Designing a minibinder against a bacterial DjlA N-terminal domain-containing protein

Target, a co-chaperone DjlA N-terminal domain-containing protein: MKKIESIAYLYASMMNSDDKIATKELESWYKAARKRWPEVTKEDAGNTLKNTLYFLKSQSSSERINNLEIVLKELKTNLKKTELDNLAKDLSDLIQSDGKITVGEINLAGLLRWKLGTDINFN

Starting binder, the first working design: SEELRKLQLKFPERNFRRVLRRVLRRRNGDSDIDSLTYTIEEFKEIKEAIEEELESQFERKYSHLLQ

All structures and binding effects here are computed predictions, not experimental measurements.

Is Thr39→Val + Glu51→Leu worth pursuing for binding? The binder's loop residue Thr39 grazes target Gly99 and Ile101, while Glu51 in helix 2 forms a salt bridge with target Arg113.

Prediction: No, it binds far worse, and the starting design stays. No reliable binding pose emerges, so the contacts cannot show which polar-to-hydrophobic swap is responsible.

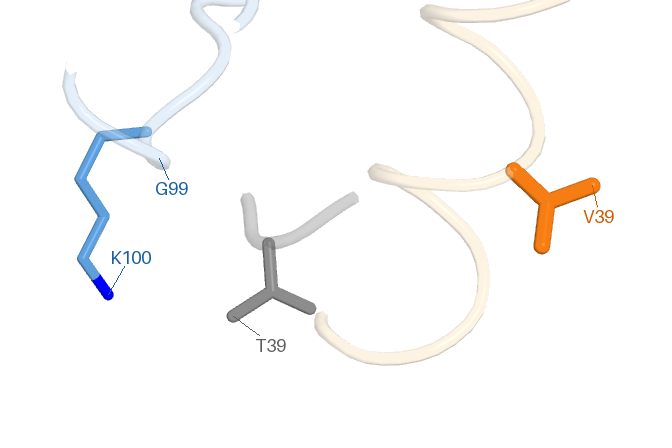
Thr39→Val near target Gly99 and Lys100, overlaid on the earlier pose, with the old side chain gray, the new one orange and target residues blue. Each close-up shows one of several predicted models, with close polar atoms joined by dashes; some don't hold up in repeat predictions, and the text doesn't count them.

Does Phe16→Leu + Thr39→Lys make a weaker or a stronger binder? Phe16, in helix 1, rests against target Asn107, Gly110 and Trp114; Thr39 makes only its light loop contacts.

Prediction: Much weaker, so neither mutation is kept. Again the binder cannot be placed with confidence. Leucine may cover the surface around Gly110 less well than a flat ring, though position 39 could also be responsible.

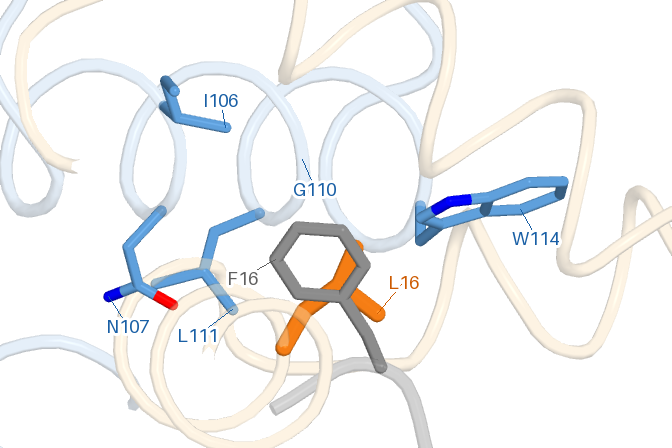
Phe16→Leu near target Asn107, Gly110 and Trp114, overlaid on the earlier pose.

Would Pro12→Phe + Lys47→Arg tighten or loosen the grip? Pro12, in helix 1, touches target Trp114. Lys47, in helix 2, pairs with target Asp119 but lies near the like-charged Arg113.

Prediction: Tighten it, and this candidate becomes the working design. Phe12 still meets Trp114, while Arg47, still near Arg113, trades the salt bridge for a hydrogen bond to the backbone of target Ile120. A broader aromatic contact and arginine's extra hydrogen-bond donors could each help.

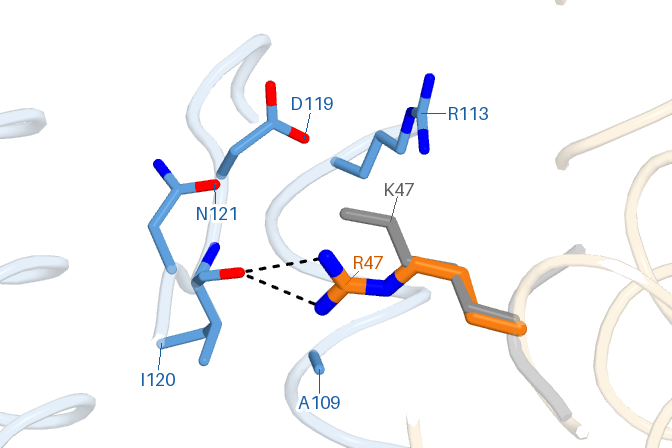
Lys47→Arg near target Arg113, Asp119 and Ile120.

Is Phe12→Trp + Ile46→Leu an upgrade? Phe12 lies against target Trp114, and Ile46, in helix 2, against target Ile106.

Prediction: No, a large downgrade, and it is set aside. Trp12 keeps its partner, but Leu46 only brushes Ile106, and binder Ile40 loses touch with target Ile101. Leucine's different branching may fit this hydrophobic patch poorly, or tryptophan may be too bulky.

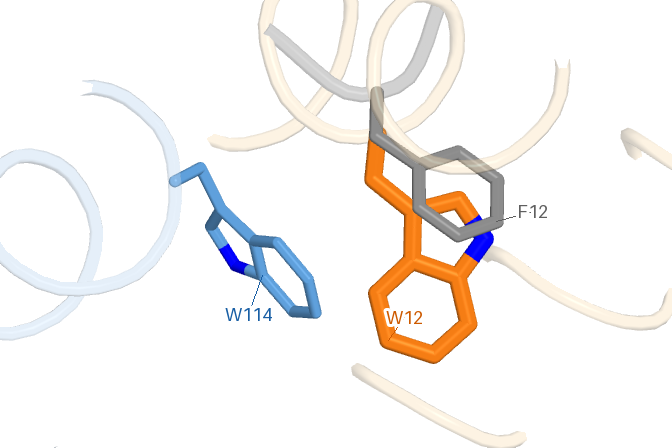
Phe12→Trp beside target Trp114.

What does Phe12→Pro + Phe43→Leu do to binding? Phe12 touches target Trp114, while Phe43, in helix 2, nestles among target Ile101, Ile106, Ala109 and Phe122.

Prediction: Decline. The working design stands. Pro12 still touches Trp114, but Leu43 misses Ala109. Binder Ile40 and Ile46 lose target Phe122 and Ile106 respectively, although Arg47 gains a salt bridge with target Asp119. Leucine probably underfills the pocket, and restoring proline may add to the cost.

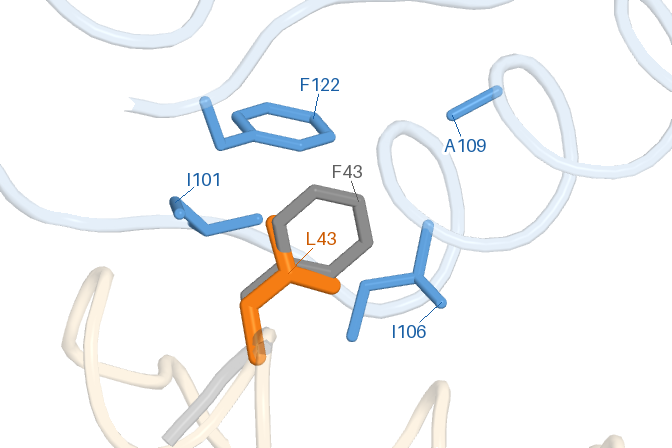
Phe43→Leu among target Ile101, Ile106, Ala109 and Phe122.

Is Phe43→His + Arg47→Lys worth pursuing for binding? Phe43 fills that same pocket, and Arg47 hydrogen-bonds to the backbone of target Ile120.

Prediction: No, it binds worse and is dropped. His43 falls short of target Ala109, and Lys47 loses the hydrogen bond while remaining near target Arg113. A smaller, polar ring likely suits the greasy pocket less well, though either mutation could matter.

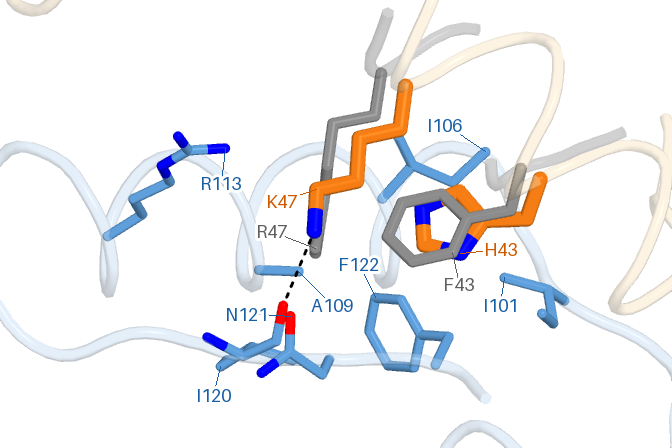
Phe43→His + Arg47→Lys near target Ile106, Ala109, Arg113 and Ile120.

Does Leu9→Gln + Phe43→Gln weaken or strengthen binding? Leu9, in helix 1, skims target Trp114, while Phe43 sits among its four hydrophobic partners.

Prediction: It weakens binding, so the working design stays. Gln9 skims Trp114 as before. Gln43 misses target Ala109, and binder Ile46 parts from target Ile106. Leucine, histidine and glutamine all fail to reach Ala109, suggesting that phenylalanine's size matters here.

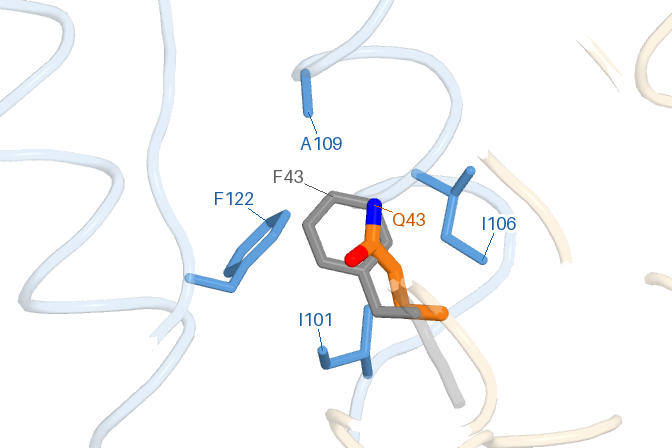
Phe43→Gln among target Ile101, Ile106, Ala109 and Phe122.

Would Tyr38→Phe + Phe43→Gln tighten or loosen the grip? Tyr38, in the binder's loop, makes a backbone-to-backbone hydrogen bond with target Ile101 and leans on Ile106, which Phe43 also touches.

Prediction: Loosen it greatly, and neither mutation is kept. Phe38 retains both contacts and adds target Val103. Gln43 again misses Ala109, while binder Ile46 loses Ile106 and Arg47 its bond to target Ile120. The steeper fall than with Leu9→Gln + Phe43→Gln hints that tyrosine's hydroxyl matters, though no contact shows why.

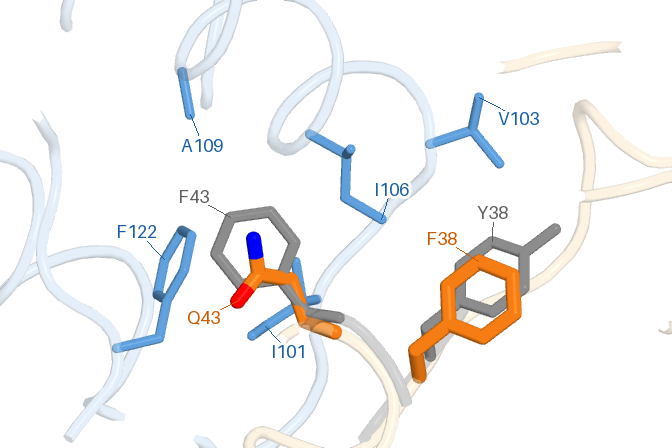
Tyr38→Phe + Phe43→Gln near target Ile101, Val103, Ile106 and Ala109.

Is Tyr38→Arg + Leu54→Gln an upgrade? Tyr38 holds target Ile101 and Ile106, while Leu54, in helix 2, makes glancing contact with target Trp114.

Prediction: No, a severe downgrade, with no dependable pose, so the working design remains. A charge beside two isoleucines is a plausible cause, but the polar Gln54 may contribute.

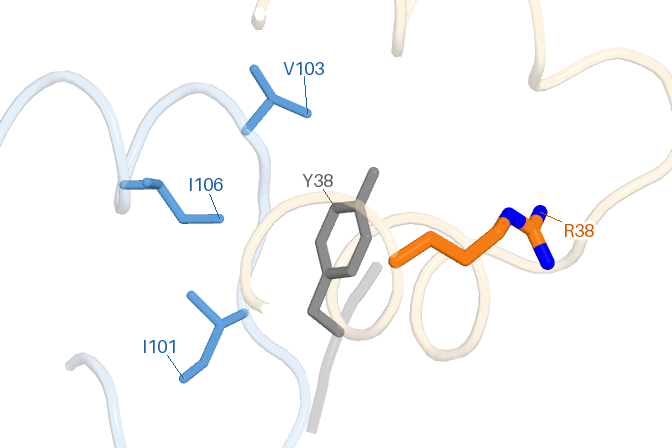
Tyr38→Arg near target Ile101, Val103 and Ile106, overlaid on the earlier pose.

What does Ile40→Lys + Lys44→Tyr do to binding? Both sit in helix 2: Ile40 touches target Gln96, Ile101 and Phe122, and Lys44 has no lasting partner.

Prediction: Improvement. This becomes the working design. Lys40 keeps only Phe122, but Tyr44 rests against Phe122 and hydrogen-bonds to its backbone. Binder Phe43 also reaches target Ile120, and Arg47 bonds to target Asn121. Tyrosine's ring and polar tip probably put an idle position to use, although the mutations are not tested separately.

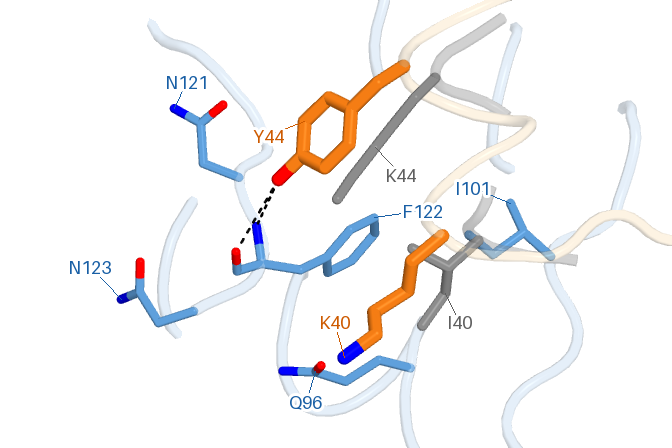
Ile40→Lys + Lys44→Tyr near target Gln96, Ile101, Asn121 and Phe122.

Is Phe12→Tyr + Glu51→Gly worth pursuing for binding? Phe12 contacts target Trp114, and Glu51 pairs with target Arg113.

Prediction: Not for binding; it is about unchanged, and the working design stays. Tyr12 keeps the aromatic contact, while Gly51 has no steady partner. The salt bridge appears dispensable, unless tyrosine offsets its loss.

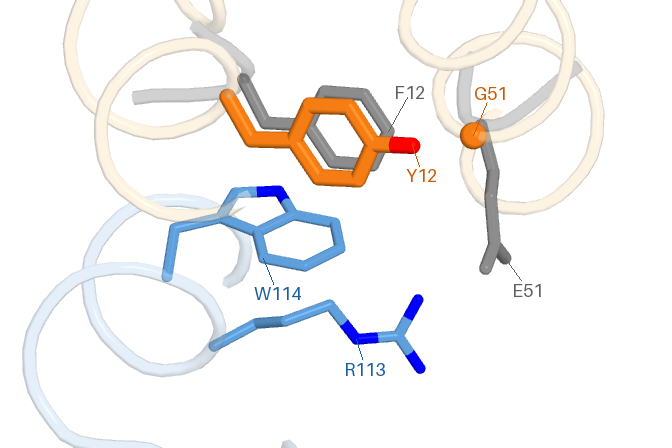
Phe12→Tyr + Glu51→Gly near target Arg113 and Trp114.

Does Leu36→Tyr + Ile46→Asn make a weaker or a stronger binder? The loop residue Leu36 brushes target Ile101, Thr102 and Val103, and Ile46 presses on target Ile106.

Prediction: Far weaker, with no trustworthy pose, and it is discarded. Asparagine is likely a poor partner for Ile106, and tyrosine might crowd the loop.

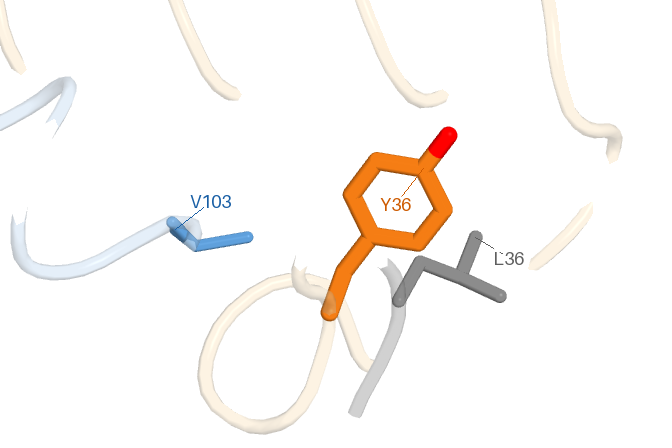
Leu36→Tyr near target Val103, overlaid on the earlier pose.

Would Tyr38→Ile + Glu51→Asp tighten or loosen the grip? Tyr38 engages target Ile101 and Ile106, and Glu51 bridges to target Arg113.

Prediction: Loosen it, so the working design holds. Asp51 preserves the bridge. Ile38 keeps the backbone bond and touches both isoleucines, but binder Phe43 and Ile46 lose Ile106, and binder Thr37 shifts from target Lys100 to Thr102. The branched side chain may unsettle the surrounding packing.

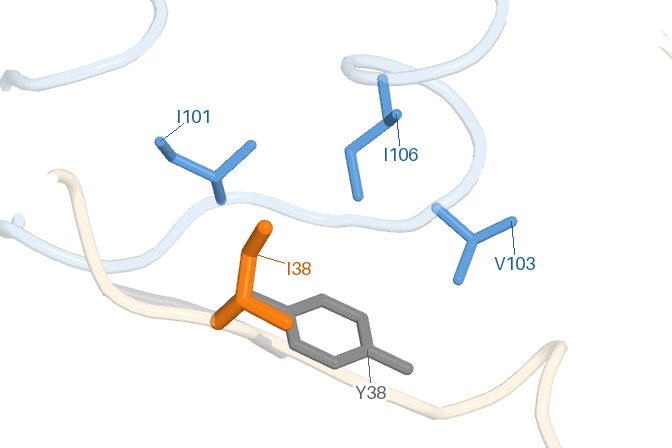
Tyr38→Ile near target Ile101, Val103 and Ile106.

Is Tyr44→Arg + Arg47→Glu an upgrade? Tyr44 holds target Phe122. Arg47 lies against target Arg113 and hydrogen-bonds to Asn121 and the Ile120 backbone.

Prediction: No, a major downgrade, and it is not adopted. Glu47 gains a salt bridge with Arg113 but loses both hydrogen bonds, Arg44 finds no stable partner, and binder Phe43 loses Ile120. Matching charges apparently cannot repay those losses.

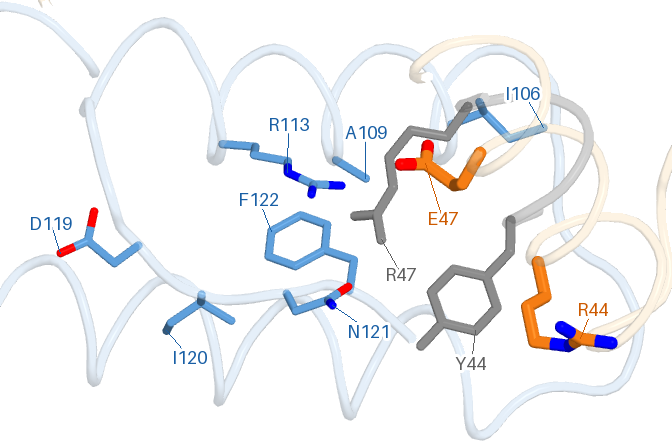
Tyr44→Arg + Arg47→Glu near target Arg113, Ile120, Asn121 and Phe122.

What does Lys40→Phe + Tyr44→Asn do to binding? Both original side chains touch target Phe122, and Tyr44 also bonds to its backbone.

Prediction: Decline, and a steep one. The working design stays. Phe40 spreads across target Gln96, Gly99, Ile101 and Phe122, but Asn44 holds nothing steadily. Binder Phe43 loses target Ile120, and Arg47 stops packing against target Arg113. Both candidates that remove Tyr44 fall sharply, suggesting that it is an anchor.

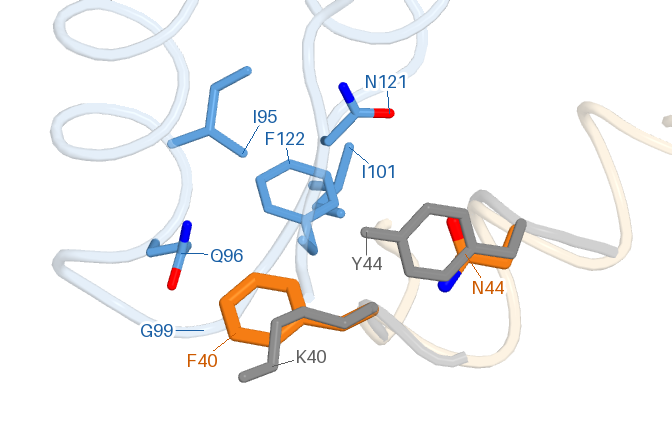
Lys40→Phe + Tyr44→Asn near target Gln96, Gly99, Ile101 and Phe122.

Is Glu13→Gly + Phe16→Tyr worth pursuing for binding? In helix 1, Glu13 packs against and forms a salt bridge with target Lys115, while Phe16 covers target Asn107, Gly110 and Trp114.

Prediction: Yes, it binds better and becomes the working design. Gly13 only grazes target Leu111, Trp114 and Lys115. Tyr16 keeps Gly110 and Trp114, binder Arg17 takes up Asn107, and Phe43 loses target Ile120. The helix may settle more comfortably, but the contacts do not clearly explain the gain.

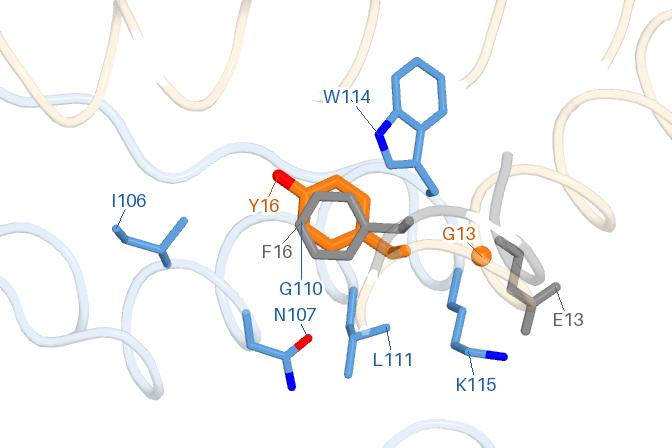
Glu13→Gly + Phe16→Tyr near target Asn107, Gly110, Trp114 and Lys115.

The best design overall, predicted to bind far better than the start, carries Pro12→Phe + Glu13→Gly + Phe16→Tyr + Ile40→Lys + Lys44→Tyr + Lys47→Arg.

Final binder: SEELRKLQLKFFGRNYRRVLRRVLRRRNGDSDIDSLTYTKEEFYEIREAIEEELESQFERKYSHLLQ

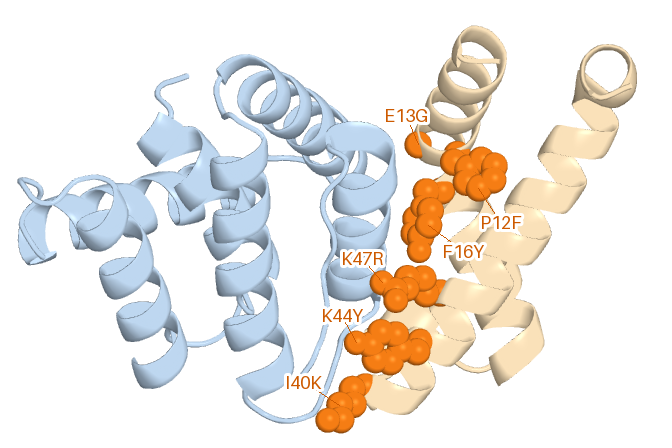
The final complex, with the target pale blue, the binder pale orange and side chains that differ from the start as orange spheres.

The predictions favor a hydrophobic core of binder Tyr38, Phe43 and Ile46 around target Ile101, Ile106 and Ala109, flanked by Leu20 on target Ile106 and Leu24 on Val103. Beside it, they favor Tyr44 against target Phe122 and Arg47 bonding to the Ile120 backbone. Target Trp114 appears to suit phenylalanine or tyrosine at binder positions 12 and 16.

Salt bridges from binder positions 13 and 51 look less important. Because mutations come in pairs, individual effects remain inferences, but the predictions argue against smaller or polar side chains at 43, against replacing Tyr38, Thr39, Tyr44 or Ile46, and against trading Arg47's hydrogen bonds for a charge pair.